# Fitting an antibody Fv to a Paenibacillus receiver domain

This site asks a binder to cover hydrophobic side chains on helices while accommodating the carboxylates of a neighbouring loop. Burying the former generally releases water favorably, whereas burying the latter is costly without polar partners. The target is a cyclic-phosphate processing receiver domain-containing protein from Paenibacillus, and the binder is an antibody Fv. None of these binders has been made or assayed, so all structures and outcomes are computed.

Target sequence: MINIWLDDVRPAPDGWLWAKTASECYEMLSRHVGEVNILSLDHDLGDFNAPTGYDLVKAICYELETTDLLPRSIYLHSSNPVGRDNMYSALTNFYRLALDFGTMHRHIDINRGPHLYSWEQSMEKARQLGYF

Starting Fv: VH: QVQLQQSDAELVKPGASVKISCKASGYFATIGIIHWAKQKPEQGLEWIGYIDTLDDTTKYNEKFKGKATLTADKSSSTAYMQLNSLTSEDSAVYFCKRSIIGHWGQGTTLTVSS VL: DIQMTQSPASLSVSVGETVTITCRASENIKKRIAWYQQKQGKSPQLLVYAADRLADGVPSRFSGSGSGTQYSLKINSLQSEDFGSYYCQHLNSYPWTFGGGTRLEIK

A model of the two together, with the target as the first chain:
Amino acid sequence: MINIWLDDVRPAPDGWLWAKTASECYEMLSRHVGEVNILSLDHDLGDFNAPTGYDLVKAICYELETTDLLPRSIYLHSSNPVGRDNMYSALTNFYRLALDFGTMHRHIDINRGPHLYSWEQSMEKARQLGYF
Amino acid sequence: QVQLQQSDAELVKPGASVKISCKASGYFATIGIIHWAKQKPEQGLEWIGYIDTLDDTTKYNEKFKGKATLTADKSSSTAYMQLNSLTSEDSAVYFCKRSIIGHWGQGTTLTVSS
Amino acid sequence: DIQMTQSPASLSVSVGETVTITCRASENIKKRIAWYQQKQGKSPQLLVYAADRLADGVPSRFSGSGSGTQYSLKINSLQSEDFGSYYCQHLNSYPWTFGGGTRLEIK
């Protein structure tokens, strides 16, 4: 099982794959179908003209016939409240729809906030690298 | 978002084979489930089948087993449908579509003419 | 195979009218149905999925409803750009059969 961290600036925790763009994250999810344990998402990824974390959520919630792009757990570590709420609503609405459609066969843990230990490790790494 | 571009119209003789392509482009263009449908002039739509390009799993409408073969090339983000042993009954517009809620390709017209 | 009986086959109406198109499934399809619009010479475009969920960018004058074996697409206050063909498709089991279509023409 692998963990994926989507953030353009804040470093991934030890042992996590670090995606700096929504497109990179999507490619990682596509390569690791059925193997992703935790996906932790930021919304704002530094390039106004490129996809956001919300755009990624919409892209992985596109495959209603299969939920294979969805990890076992999703956390939202963005401090952008509108972006976080949009991502959370899209994920929970898709999860309910997939249950009703009969294509969701497992529980997916969807969290409105950050995974505490991964967040703390990311912030410690950022301090060690001189970001703070 | 994802755009689907199908190959150009084909004019072929009975008994030939044809391979129609469906290329995904744009952000998140890694392909997933691609459905195919047939539409004859002044007739309705028929579902042919799908390919899940993540694991190459296919499902066919029984009517099209042996007629259609679905494949994909993940590195080029392209799905293919091969139609074999063509007859005039195969003359139609063929569409690809990504997933349930995705957009359709523009269609590929196949004309089988003696 | 699940049969989808779509009605009417054609309809001649004026701009501003309200139109209802129906699909009857030969068995319970559990709201697993999509509705498409197709303009002449164009590919189909998704209008409604999961019986009552409006696809992105589709005007609110379109709505879907139904459960079990009976489903409807409604167009309120018909606009000139709404003329064309409409199809339902069940998504309950393979094969994913379409309804026979409804041609909507201007009176």

Numbering is sequential along each chain and follows no antibody scheme. Binder residues are labelled heavy or light, and all others belong to the target. Each variant is built on the best design so far and compared with it.

## The helical face and the heavy-chain loops

Heavy F28M/H35R is expected to weaken binding greatly. In the starting design, heavy Phe28 nestles among the target's Ala22, Ser23, Tyr26, Pro51, Asp55, Leu56 and Ala59, while heavy His35 hydrogen-bonds to Glu65. The variant cannot be placed reliably, so its contacts are unknown. Methionine may fill the ring's space poorly, or arginine may be too long to replace histidine.

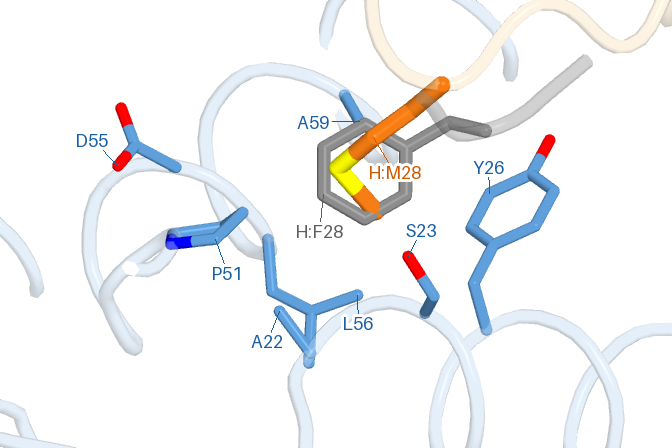
Heavy F28M beside target Tyr26, Pro51 and Leu56, with the old side chain gray, the new one orange and target residues blue. Each close-up shows one of several predicted models, with close polar atoms joined by dashes; the text goes by what most predictions agree on, which may be fewer bonds.

Predicted affinity decreases following heavy Y27S/light A50Y. Heavy Tyr27 rests on Pro51, and light Ala50 grazes Leu97 and Phe101. Neither replacement keeps a steady contact, and the Fv adopts a different pose. Losing the ring against proline could be responsible, as could adding bulk where only a methyl group sat.

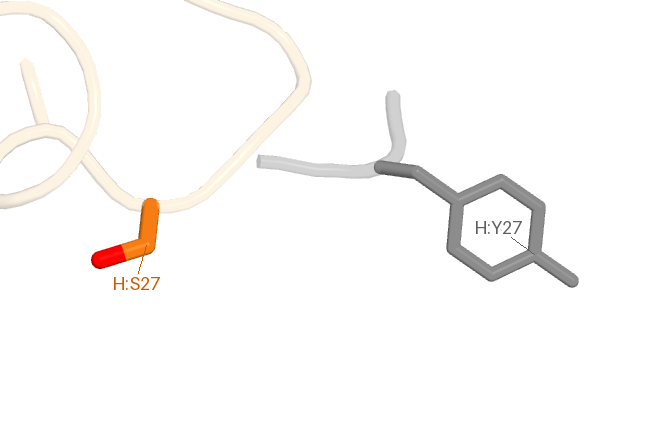
Heavy Y27S, with the old binder laid onto the new pose and no target residue near enough to draw.

The binder with heavy F28L/I100T is a much weaker predicted hit, with no dependable placement. Heavy Ile100 normally lies against Leu64, Glu65 and Phe101, and its backbone hydrogen-bonds to Glu65. Threonine is smaller and more polar, while leucine lacks the flat face of heavy Phe28, so the pair probably erodes two hydrophobic contacts at once.

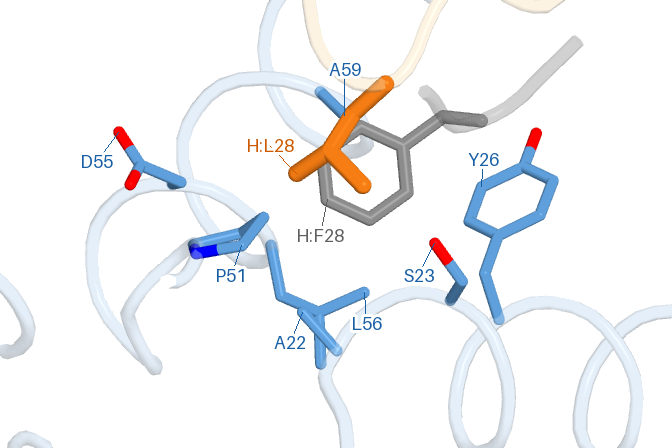
Heavy F28L among target residues including Ala22, Tyr26, Leu56 and Ala59.

Carrying heavy G102Y/light W96R, the binder forms a far weaker modelled interaction. Heavy Gly102 only brushes Tyr62, and light Trp96 leans on Glu65. Arginine might seem a natural partner for that glutamate, but no convincing complex emerges. Tyrosine may crowd the glycine's space, or the tryptophan may be needed to support the surrounding loops.

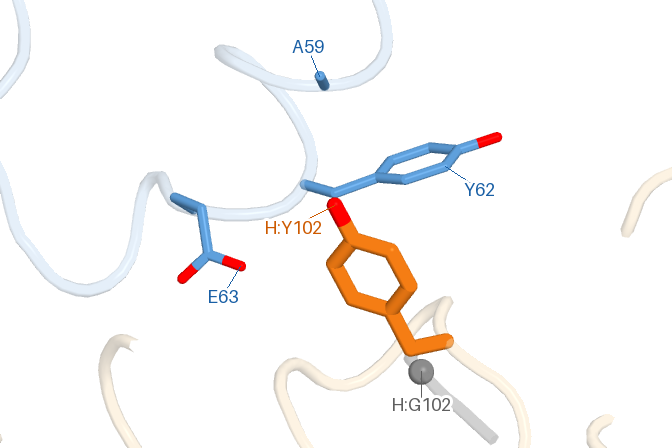
Heavy G102Y near target Ala59, Tyr62 and Glu63.

Heavy F28Y/I100L is expected to weaken binding sharply, again leaving the pose uncertain. Both edits look conservative. However, tyrosine brings a hydroxyl into the largely nonpolar surroundings of heavy Phe28, and leucine moves the branch point that heavy Ile100 presents to Leu64 and Phe101. Exact shape may matter at either position.

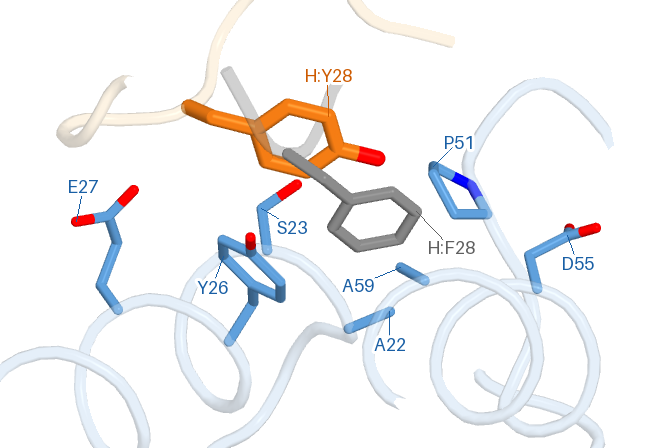
Heavy F28Y near target Tyr26, Pro51 and Asp55, with the variant laid onto the earlier design's pose.

## The loop from Glu63 to Leu69

Following heavy A29Y/D55R, predicted affinity increases. Neither original residue makes a steady contact, and nor does the new heavy Tyr29 at this stage. Heavy Arg55 forms a salt bridge with Asp68, heavy Leu54 comes to rest on Leu69, and heavy Asp52 no longer sits close to the like charge of Asp68. Better charge matching is the likeliest explanation, although the edits are not separated. Both are carried forward.

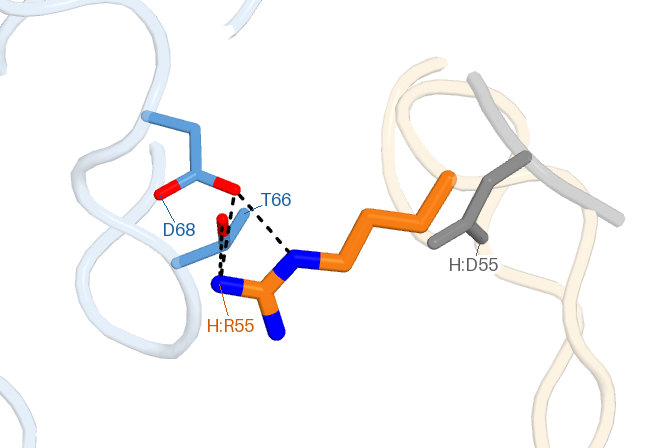
Heavy D55R alongside target Thr66 and Asp68.

The binder with heavy F28L/R98Y is a far weaker predicted hit than this updated design. Heavy Arg98 lies along Tyr62 and forms a salt bridge with Glu63, a charge pairing that tyrosine cannot supply. The heavy Phe28 ring is also gone. With no trustworthy pose, the loss cannot be divided between them.

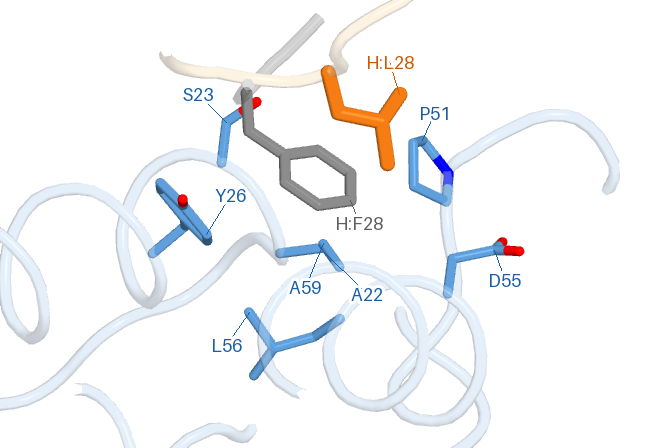
Heavy F28L facing target Ser23, Tyr26, Pro51 and Leu56.

With heavy I100L/light Y94D, the modelled interaction is weaker. Heavy Leu100 contacts Glu65 and hydrogen-bonds to it through the backbone, but gives up isoleucine's contacts with Leu64 and Phe101. Light Tyr94 skims Glu65, whereas aspartate makes no steady contact, and light Trp96 also loses touch with Glu65. Poorer hydrophobic fit and an extra acid near the acidic loop are both plausible causes.

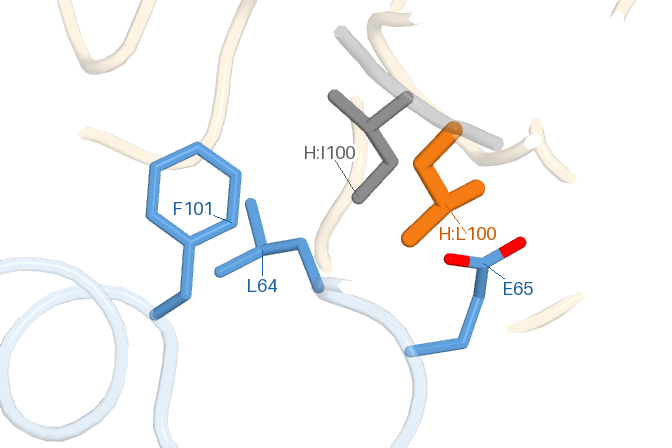
Heavy I100L next to target Leu64, Glu65 and Phe101.

Heavy D52N/I101R is expected to improve binding greatly. Heavy Asp52 has no steady contact, and the neutral asparagine just reaches Asp68. Heavy Ile101 lies against Tyr62, whereas arginine hydrogen-bonds to the backbone of Cys61. Heavy Ile33 gains a backbone hydrogen bond to Glu63 and heavy Arg55 settles against Asp68, though heavy Ser99 loses its bond to the Tyr62 backbone. Both edits make the binder less negative or more positive, which probably suits this acidic surface. The pair is carried forward.

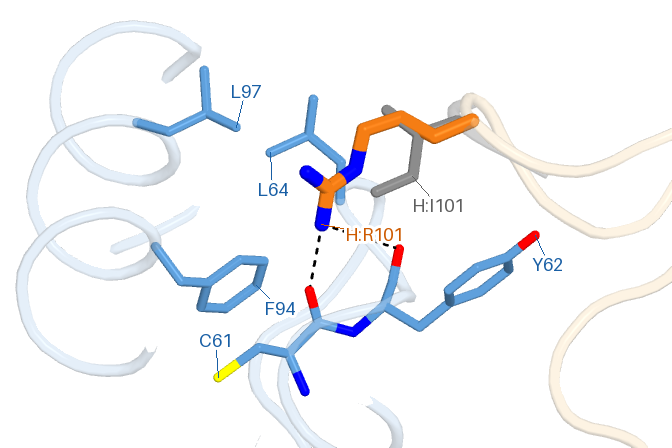
Heavy I101R with target Cys61, Tyr62, Leu64, Phe94 and Leu97.

## Glu63 and the light-chain flank

Predicted affinity falls following heavy R98K/light R32L. Heavy Lys98 keeps the Glu63 salt bridge but loses arginine's contact with Tyr62. Light Leu32 still touches Phe101 but cannot make arginine's hydrogen bond to its backbone, and light Ala50 slips away from Phe101. New hydrogen bonds from heavy Ser99 to Glu65 and from the heavy Arg101 backbone to Tyr62 apparently fail to compensate. Arginine's flat, hydrogen-bonding guanidinium may matter beyond its charge.

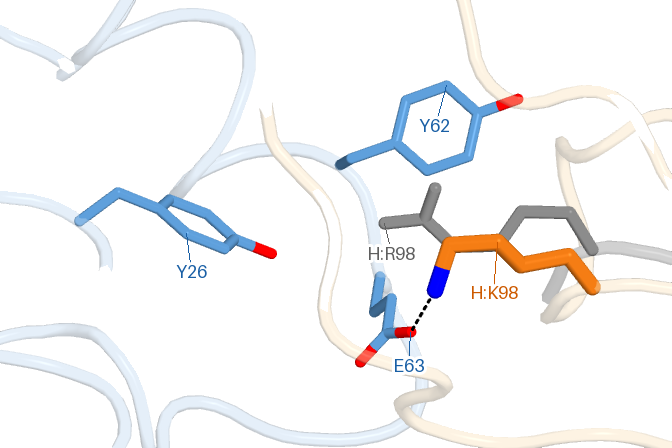
Heavy R98K beside target Tyr26, Tyr62 and Glu63.

The binder with heavy R98D/light Y49R is a much weaker predicted hit and has no reliable pose. Aspartate puts a negative charge where heavy Arg98 pairs with Glu63. Light Tyr49, a framework residue, covers Leu64 and Leu97, a nonpolar surface that offers arginine no countercharge. Either mismatch could account for the result.

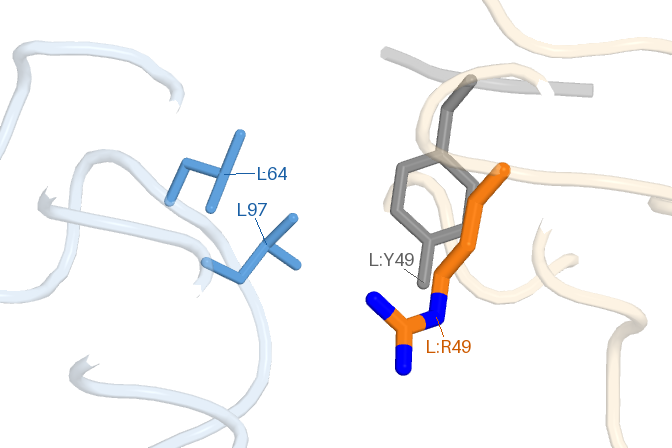
Light Y49R against target Leu64 and Leu97.

Carrying heavy R98T/light W96Y, the binder makes a weaker modelled interaction. Heavy Thr98 touches and hydrogen-bonds to Tyr62, but the Glu63 salt bridge is gone, and light Tyr96 does not keep tryptophan's contact with Glu65. Heavy Thr30 and Gly32 gain backbone hydrogen bonds to Tyr26 and Glu63, respectively. Against that, heavy Phe28 loses Leu56, light Ala50 loses Phe101, and light Arg53 approaches the like charge of the target's Arg96. The added hydrogen bonds seem a poor substitute for the lost charge pair and close fit.

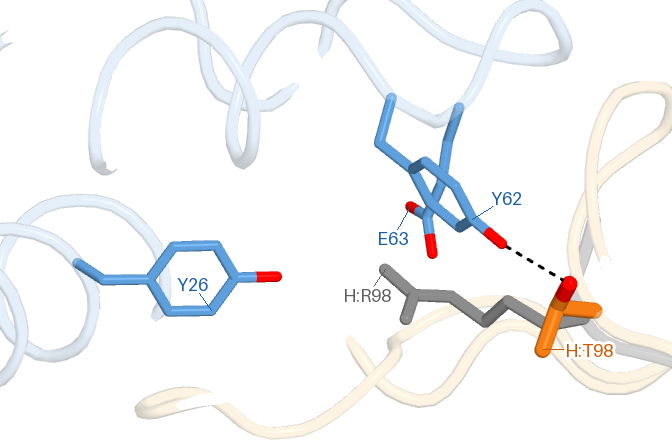
Heavy R98T near target Tyr26, Tyr62 and Glu63.

## CDR-H2 and the neighbouring heavy-chain contacts

Heavy F28H/R55G is expected to weaken binding severely. Histidine holds none of the heavy Phe28 contacts steadily, and glycine gives up the contact that heavy Arg55 makes with Val33 and its salt bridge with Asp68. The pose shifts, bringing heavy Leu54 onto Tyr26 and drawing heavy Ser99 away from Glu63. A smaller, polar ring probably suits the helical pocket poorly, but the missing arginine may contribute too.

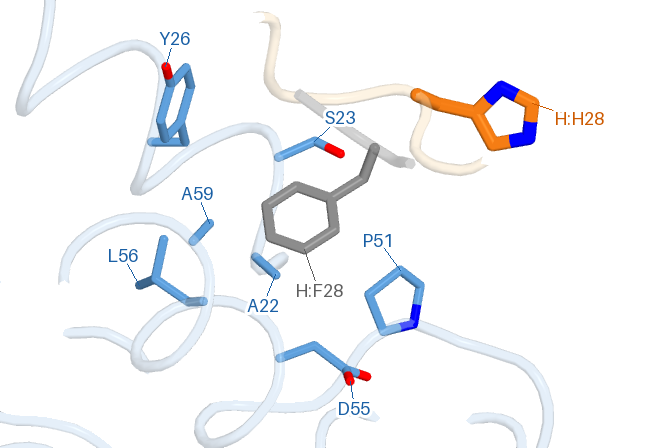
Heavy F28H by target Ala22, Tyr26, Pro51 and Leu56.

Predicted affinity is roughly maintained following heavy L54F/light R53H. Heavy Phe54 extends leucine's contact with Leu69 to Ser30, Val33, Glu63 and Thr66, and heavy Arg98 gains a hydrogen bond to Tyr26. Light His53 stays on Leu97 but lacks arginine's salt bridge with Asp100, while heavy Ile33 and Ser99 lose contacts with Glu63. Gains and losses may cancel, and the edits are not carried forward.

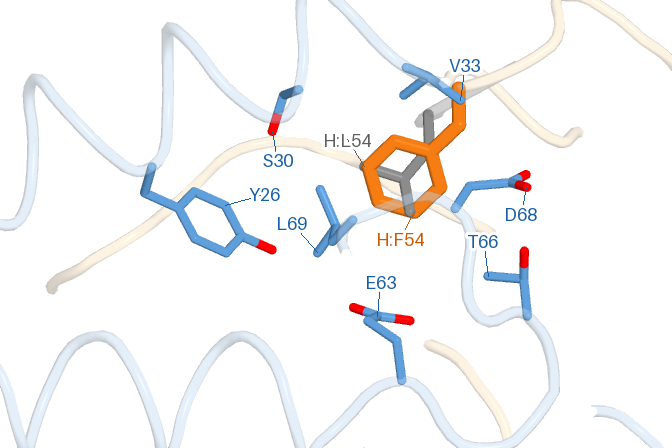
Heavy L54F among target Ser30, Val33, Glu63, Thr66 and Leu69.

The binder with heavy L54Y/I100G is a far weaker predicted hit. Heavy Tyr54 reaches Ser30, Val33 and Asp68 as well as Leu69, and hydrogen-bonds to Glu63. Heavy Gly100 keeps the backbone bond to Glu65 but has no side chain to cover Leu64 and Phe101. Heavy Arg98 again bonds to Tyr26, while heavy Ile33 loses its hold on Glu63 and Glu65. Since the preceding variant tolerates a ring at heavy position 54, suspicion falls mainly on the glycine, though the tyrosine hydroxyl could also be costly.

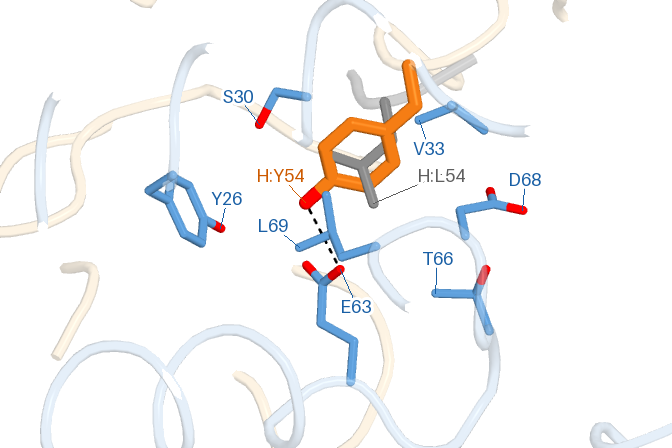
Heavy L54Y with target Ser30, Val33, Glu63, Asp68 and Leu69.

With heavy S99T/I100V, the modelled interaction is weaker. Heavy Thr99 touches and hydrogen-bonds to Glu63 just as serine does. Heavy Val100 still meets Leu64, Glu65 and Phe101, but the backbone hydrogen bond to Glu65 disappears. The contacts otherwise explain little, and a slightly looser fit of the loop is one possibility.

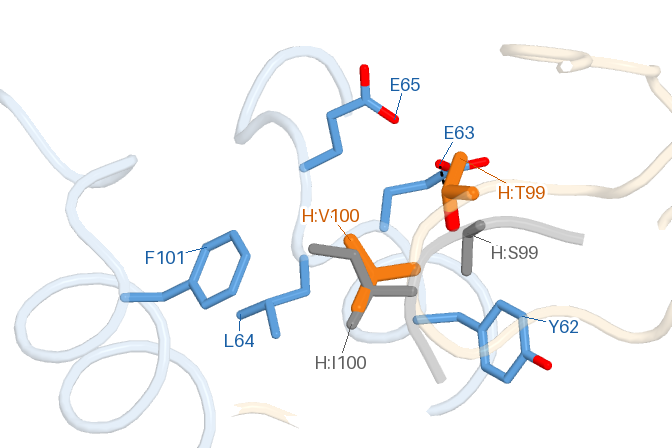
Heavy I100V and S99T beside target Tyr62, Glu63, Leu64, Glu65 and Phe101.

## The whole interface

The best design overall carries heavy A29Y/D52N/D55R/I101R and is predicted to bind far better than the start, with a confidently modelled interface. In this complex, heavy Tyr29 also rests against Tyr26 and Ala59.

Final Fv: VH: QVQLQQSDAELVKPGASVKISCKASGYFYTIGIIHWAKQKPEQGLEWIGYINTLRDTTKYNEKFKGKATLTADKSSSTAYMQLNSLTSEDSAVYFCKRSIRGHWGQGTTLTVSS VL: DIQMTQSPASLSVSVGETVTITCRASENIKKRIAWYQQKQGKSPQLLVYAADRLADGVPSRFSGSGSGTQYSLKINSLQSEDFGSYYCQHLNSYPWTFGGGTRLEIK

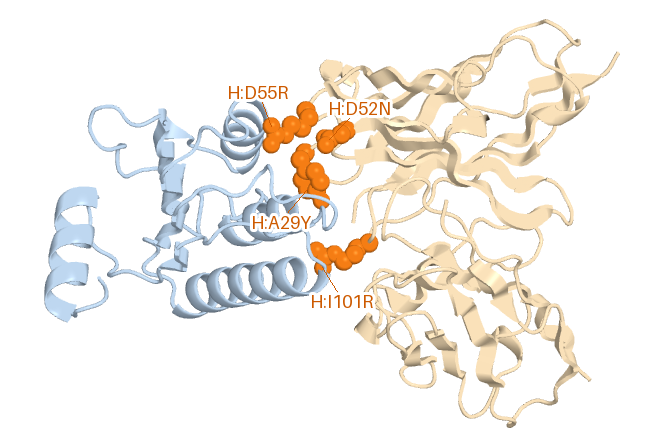
The final complex, with the target pale blue, the binder pale orange and side chains that differ from the start as orange spheres.

Because the edits come in pairs, preferences at single positions remain inferences. The predictions favor two hydrophobic anchors: phenylalanine at heavy 28, in the pocket around Tyr26, Pro51 and Leu56, and isoleucine at heavy 100, against Leu64 and Phe101. Every variant replacing either fares worse, even with a close chemical relative.

Along the acidic loop, the predictions favor arginine at heavy 98 for Glu63 and Tyr62, arginine at heavy 55 for Asp68, neutral asparagine at heavy 52, and arginine at heavy 101 for the Cys61 backbone. Heavy His35 and light Trp96 are best retained beside Glu65, as are light Tyr49 over Leu64 and Leu97 and light Arg32 at Phe101. Heavy 54 appears to have room for phenylalanine, without a demonstrated gain.

The predictions argue against placing acids near this loop, shrinking the anchors, or adding bulk at light 50 and heavy 102. Positive charge is favored where it finds a carboxylate or backbone partner while leaving the existing aromatic contacts intact.